# Mutating a nanobody against the Brucella suis protein BR0251

The starting design is a 119-residue nanobody that finds no well-defined position on its target, the UPF0262 protein BR0251/BS1330_I0252 of Brucella suis biovar 1. All structures are models, and every verdict on binding is computed from them rather than measured.

Target: MTADVPNARLVDVELDESIGRSTPDVEHERAVAIFDLIEENSFHPVGDQKGGPYRLKLSLMESRLIFSITRENGDAVATHILSLTPLRRVVRDYFMICESYYQAIRSATPSKIEAIDMGRRGLHNEGSQTLQARLKGKIEVDFDTARRLFTLVCVLHWRG

Starting nanobody: ELQLVESGGGLVQAGGSLTVSCAASGFTLSAYIMGWSRQAPGKERELVAAIFRDGTTSYADTVKGRFTISRDNAKNTLYLQMNSLKPEDTAMYYCAKLRSFFSDRFAYWGQGTQVTVSG

This is the structural model for those sequences.
Amino acid sequence: MTADVPNARLVDVELDESIGRSTPDVEHERAVAIFDLIEENSFHPVGDQKGGPYRLKLSLMESRLIFSITRENGDAVATHILSLTPLRRVVRDYFMICESYYQAIRSATPSKIEAIDMGRRGLHNEGSQTLQARLKGKIEVDFDTARRLFTLVCVLHWRG
Amino acid sequence: ELQLVESGGGLVQAGGSLTVSCAASGFTLSAYIMGWSRQAPGKERELVAAIFRDGTTSYADTVKGRFTISRDNAKNTLYLQMNSLKPEDTAMYYCAKLRSFFSDRFAYWGQGTQVTVSG
């Protein structure tokens, strides 16, 4: 097994101007997703022997998400392009079930929330597994980090 | 590092009142939808109250008018004031970090606090 590199973690995420600004609610969701990702993660660009910590800048070009990775001091490490086409269905389904969950909370019908939440967690796990597989060979992330990244991918495509 | 620690449970007579609290650490409580869930023996877990980022609240029908959720942002603490308690309110009460719209989990980080209502 590959030996550990030091500080294989992400300490900052910046959204490039290509992603654009959105409503205050969408901006809040983006901030929460970034905070949750940075709080605790495992993030190692494949082939880097020097180690982190790393900074990530995300850019959006058509249906592709561009990961620009630098060290904390700004030195370039890697750039990876992720096609979002394999994620389109699961992202759409996750939007739909999140809306159902939110409406259940808002409408004060919490007795059914657990069933909806089980389905929602299942879809999120599916999306997270797909994303982790698409990053294989590019960026090594543990599953919890893949979960936070999948949430961020969803939020970047949400327009309100 | 994220922790939610519930406290304030106990034994109370029917018709009585009790406040339970939840101290949050490792995150800013007001940035999230927060809630209280309860689970009685042999029953499914039930969300009874939620407080949204903008301060609006939501309650299960079984507790409306009797329970009040609130937060103290300076202390990073969530509260549930329970009035007119009934034996059917007997349960373990859990503080929950409910998600923002896309968050991947409805999370419990404490052991819960037992509320027992004798009648």
């Amino acid at each position: 097994m590959t030996a550990d590199v030091p500080n294989a973690r992400l300490v900052d995420v910046e959204l490039d101007e290509s992603i654009g600004r959105s409503t205050p609610d969408v901006e809040h969701e983006r901030a929460v997703a970034i905070f949750d990702l940075i709080e605790e993660n495992s993030f190692h660009p494949v082939g880097d022997q020097k180690g982190g910590p790393y900074r990530l800048k995300l850019s959006l070009m058509e249906s592709r998400l561009i990961f620009s990775i630098t060290r904390e001091n700004g030195d370039a490490v890697a750039t990876h392009i992720l096609s979002l086409t394999p994620l389109r269905r699961v992202v759409r389904d996750y939007f739909m079930i999140c809306e159902s969950y939110y409406q259940a909370i808002r409408s004060a019908t919490p007795s059914k929330i657990e069933a909806i939440d089980m389905g929602r967690r299942g879809l999120h796990n599916e999306g997270s597994q797909t994303l982790q597989a698409r990053l294989k060979g590019k960026i090594e992330v543990d599953f919890d980090t893949a979960r936070r990244l999948f949430t961020l991918v969803c939020v970047l495509h949400w327009r309100g | 590092e994220l922790q939610l620690v519930e406290s304030g449970g106990g034994l109370v007579q029917a018709g009585g009142s009790l406040t339970v609290s939840c101290a949050a650490s490792g995150f800013t409580l007001s940035a999230y939808i927060m809630g209280w869930s309860r689970q009685a023996p042999g029953k499914e877990r039930e969300l009874v109250a939620a407080i949204f980022r903008d301060g609006t609240t939501s309650y299960a029908d079984t507790v409306k008018g009797r329970f009040t959720i609130s937060r103290d942002n300076a202390k990073n603490t969530l509260y549930l004031q329970m009035n007119s308690l009934k034996p059917e309110d007997t349960a373990m009460y859990y503080c929950a970090k409910l998600r923002s719209f896309f968050s991947d989990r409805f999370a419990y980080w404490g052991q819960g606090t037992q509320v027992t209502v004798s009648g």

Residues are numbered sequentially along each chain, not by an antibody scheme. Each round mutates the parent, the best design so far.

## Round 1: serine 58, arginine 99 and aspartate 104 to leucine; phenylalanine 101 to arginine

These mutations likely leave the nanobody neither tighter nor looser than its parent. Neither design docks reliably, so there are no contacts to compare, and the parent stays.

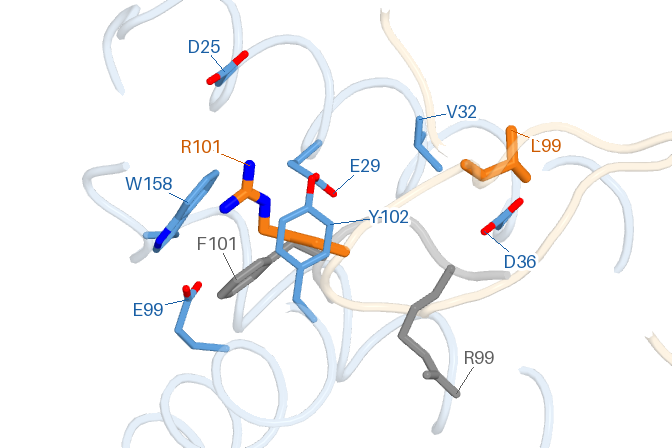
Phenylalanine 101 to arginine and arginine 99 to leucine, with old side chains gray, new ones orange, and target residues, including Glu29, Glu99 and Tyr102, blue. Each close-up shows one of several predicted models, with close polar atoms joined by dashes; the text counts only contacts that most of the models share.

## Round 2: alanine 31 to tyrosine

With this larger CDR1 side chain, the nanobody is predicted to bind as poorly as before. Its placement remains uncertain, and the mutation is dropped.

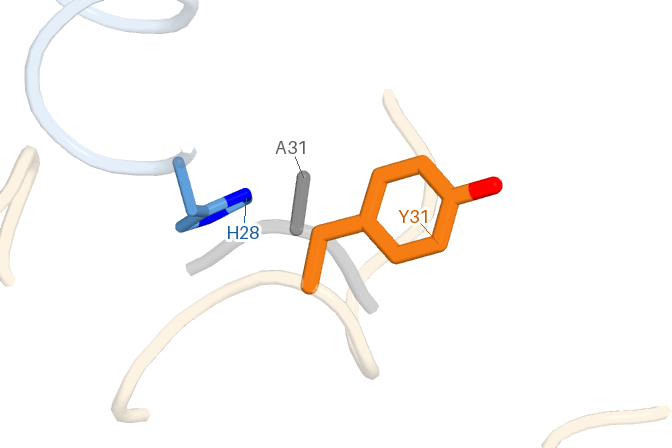
Alanine 31 to tyrosine, with target His28.

## Round 3: isoleucine 33 to arginine, arginine 53 to asparagine, arginine 99 to aspartate, arginine 105 to alanine

The computed effect of these mutations is neutral. Redistributing charge across all three CDRs yields no settled orientation, and the starting design remains the parent.

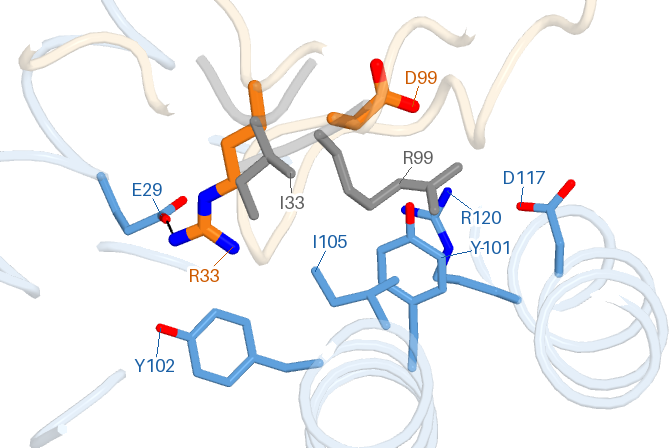
Arginine 99 to aspartate and isoleucine 33 to arginine, with target Tyr101, Tyr102 and Arg120.

## Round 4: phenylalanine 101 to lysine

Under this CDR3 mutation, predicted binding is better, and the variant becomes the parent. A defined complex emerges. The binder's Lys101 forms a salt bridge with target Glu99, lies against Cys98, Tyr102 and Trp158, and hydrogen-bonds through its backbone to Glu29. Lysine's charged tip and nonpolar stem plausibly suit this patch, where an acid borders aromatic rings.

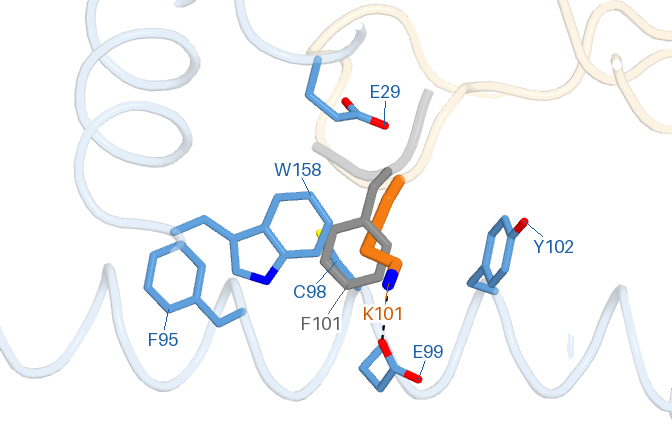
Phenylalanine 101 to lysine, with target Glu99, Tyr102 and Trp158.

## Round 5: arginine 53 to tyrosine

This CDR2 mutation likely makes binding neither tighter nor looser, and is not kept. Both side chains rest against target His28. Tyrosine adds a hydrogen bond to target Glu29, but binder Phe102 loses its backbone bond to that residue, perhaps cancelling the gain.

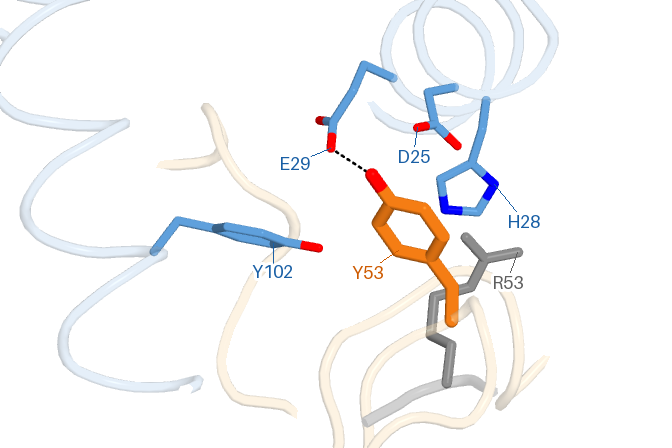
Arginine 53 to tyrosine, with target His28 and Glu29.

## Round 6: isoleucine 33 to valine

With this shorter CDR1 residue, modelled binding ends up about the same, so the parent stands. Isoleucine packs against target Tyr102, whereas valine, one carbon smaller, only grazes Tyr102 and Ile105.

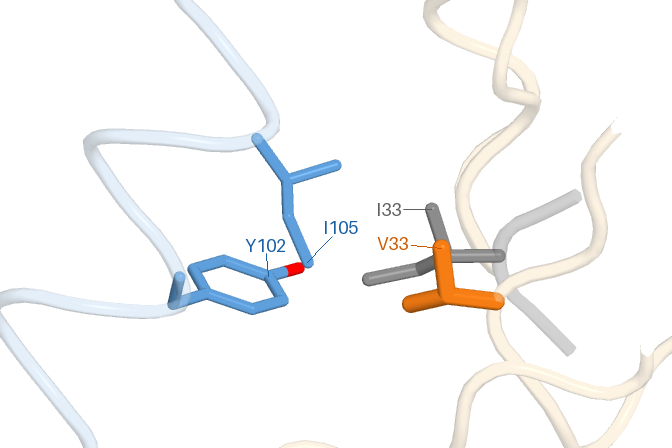
Isoleucine 33 to valine, with target Tyr102 and Ile105.

## Round 7: phenylalanine 102 to leucine

The predicted effect of this CDR3 mutation is neutral, and it is set aside. Like phenylalanine, leucine nestles among target Tyr94, Phe95, Cys98, Val155 and Trp158, suggesting that this hydrophobic pocket does not require an aromatic ring.

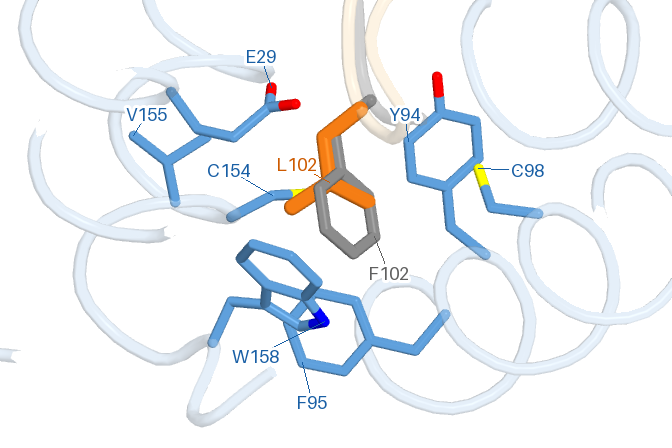
Phenylalanine 102 to leucine, with target Tyr94, Phe95, Val155 and Trp158.

## Round 8: phenylalanine 106 to tyrosine

Under this CDR3 mutation, computed binding is essentially unaffected, and phenylalanine stays. Its ring lies against target Asp117 and Arg121, while the more polar tyrosine merely brushes Arg121. Elsewhere, hydrogen bonds to target Glu29 disappear and one to Asp36 forms.

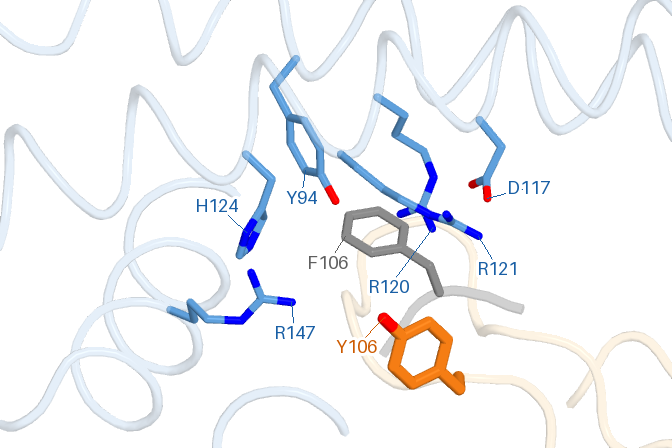
Phenylalanine 106 to tyrosine, with target Asp117 and Arg121.

## Round 9: arginine 99 to proline

This mutation is predicted to make a tighter binder, and is carried forward. Arginine only skims target Asp36 and Arg120, whereas proline sits against Tyr101. Nearby, binder Leu98 gains contact with target Ile105, and binder Arg105 forms a salt bridge with target Asp36. Proline restricts the backbone and may hold CDR3 in a shape that fits these helices.

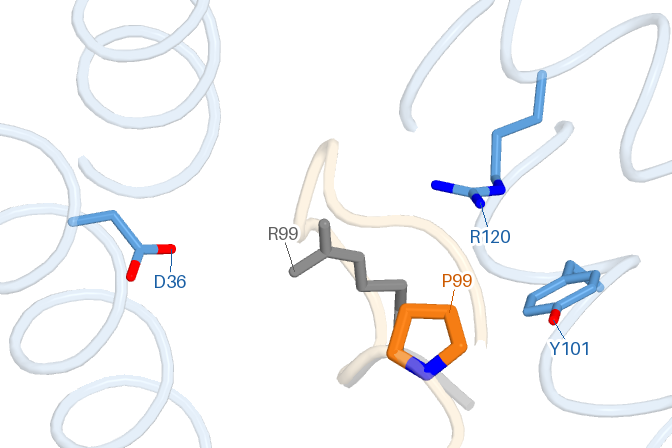
Arginine 99 to proline, with target Asp36, Tyr101 and Arg120.

## Round 10: serine 58 to glycine, lysine 101 to phenylalanine, phenylalanine 102 to leucine, alanine 107 to proline

With these mutations together, the nanobody is expected to bind better and becomes the parent. The restored Phe101 gives up the salt bridge to target Glu99 but packs against Cys98, Glu99, Tyr102 and Trp158. Binder Leu102 occupies the hydrophobic pocket, gaining target Cys154 and losing Glu29.

In CDR2, Gly58 loses serine's hydrogen bond to the backbone of target Ile105 and most of its contact with Arg106. Binder Pro107 lightly touches target Arg121, where alanine has no steady partner. No single mutation can be credited, although lysine's charge at position 101 is evidently dispensable in this setting.

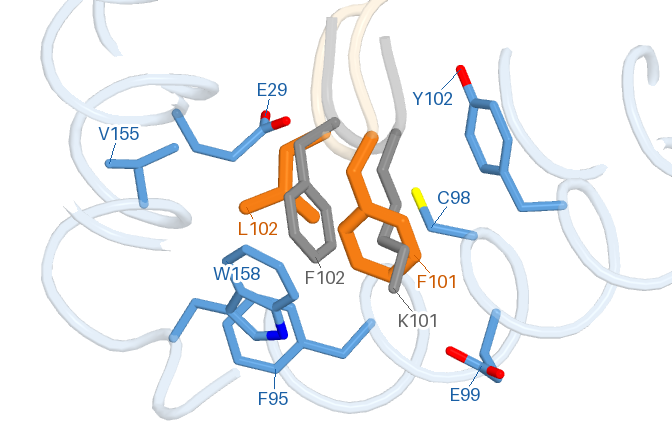
Phenylalanine 102 to leucine and lysine 101 to phenylalanine, with target Cys98, Glu99, Tyr102 and Trp158.

## Round 11: tyrosine 59 to isoleucine

The modelled effect of this CDR2 mutation is neutral, and the parent is retained. Either residue makes only glancing contact with target Arg106, Ser107 and Ala108, consistent with a peripheral position.

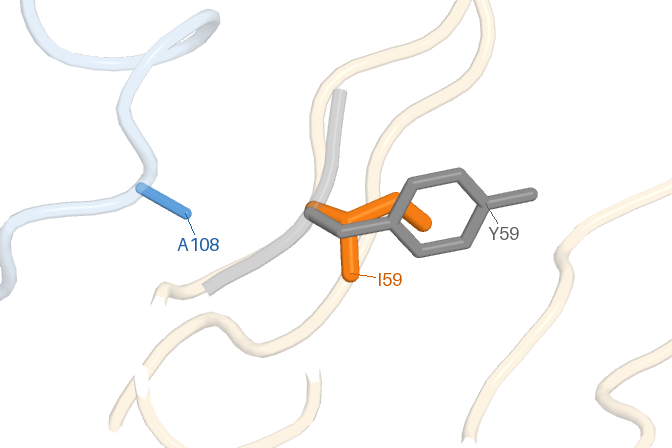
Tyrosine 59 to isoleucine, with target Ala108.

## Round 12: isoleucine 33 to valine

Under this mutation, predicted binding is now better, and valine is kept. Both residues pack against target Tyr102, but that ring also gains contact with binder Phe52, and a hydrogen bond from the backbone of binder Phe101 replaces one from Ser100. The smaller residue may let its neighbors settle around the tyrosine. Since the same mutation is neutral in round 6, its value appears to depend on the intervening changes.

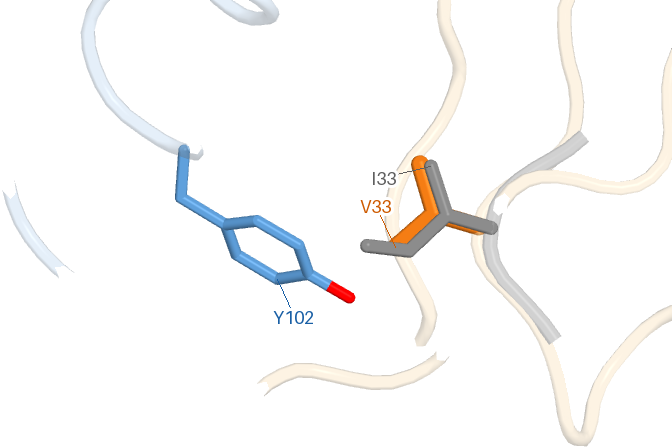
Isoleucine 33 to valine, with target Tyr102.

## Round 13: proline 99 to lysine

This mutation is predicted to make a far looser binder, and is rejected. The parent's Pro99 hydrogen-bonds through its backbone to target Tyr102; with lysine, the whole nanobody loses its defined placement. Arginine here allows docking in round 4, so the loss of proline's rigidity seems a likelier cause than positive charge alone.

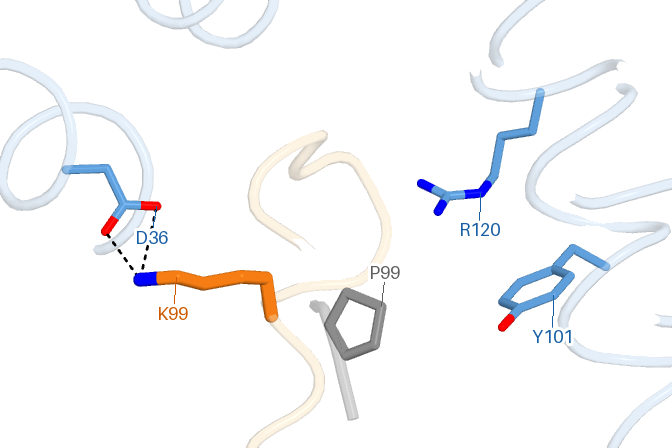
Proline 99 to lysine, with target Asp36, Tyr101 and Arg120.

## Round 14: phenylalanine 101 to tyrosine

With this added hydroxyl, computed binding ends up worse, and the parent stands. Tyrosine gains a hydrogen bond to the backbone of target Glu99 but loses packing against that residue and the backbone bond to Tyr102. Binder Leu47 and Leu98 also lose hydrophobic contacts, suggesting that accommodating the hydroxyl shifts the nanobody.

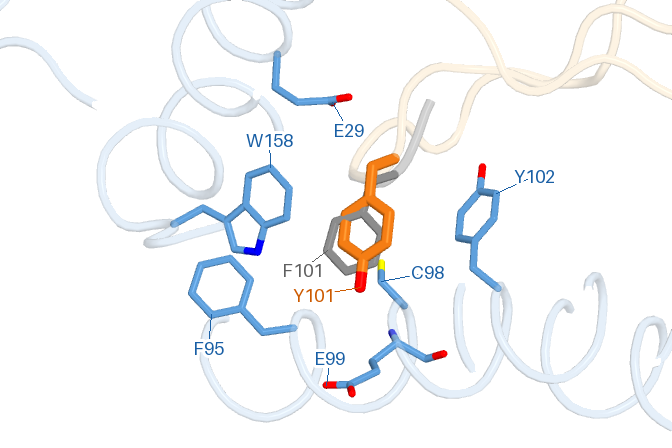
Phenylalanine 101 to tyrosine, with target Glu99, Tyr102 and Trp158.

## The final design and what the target favors

The best design comes from round 12 and is predicted to bind far better than the start, with a confidently modelled interface. It differs by Val33, Gly58, Pro99, Leu102 and Pro107.

Final nanobody: ELQLVESGGGLVQAGGSLTVSCAASGFTLSAYVMGWSRQAPGKERELVAAIFRDGTTGYADTVKGRFTISRDNAKNTLYLQMNSLKPEDTAMYYCAKLPSFLSDRFPYWGQGTQVTVSG

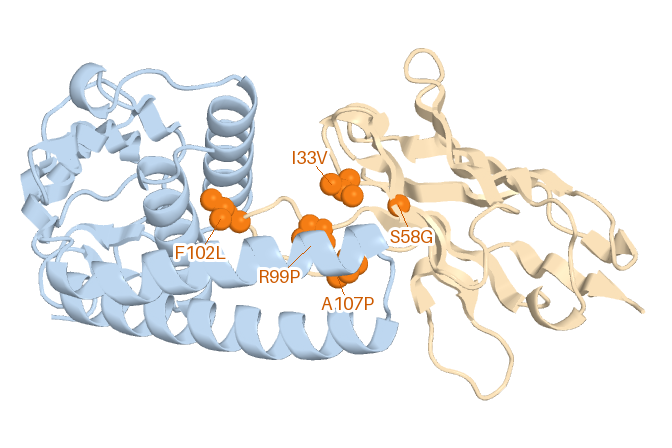
The final complex, with the target pale blue, the binder pale orange and side chains that differ from the start as orange spheres.

The predictions favor a CDR3 that presents hydrophobic side chains to the target's helices: proline at 99, phenylalanine at 101 against target Tyr102 and Trp158, and leucine or phenylalanine at 102 in the adjoining pocket. Valine is preferred at 33 once the other mutations are present, while binder Leu47, Phe52 and Leu98 cover target Ile105.

Complementary charges complete the modelled interface, although their individual importance is not established. Binder Asp104 pairs with target Arg147 and Arg148, and binder Arg105 with target Asp36 and Glu39. The substitutions tried singly at binder positions 53, 59 and 106 make little difference. In the final setting, the predictions argue against lysine at 99 and tyrosine at 101.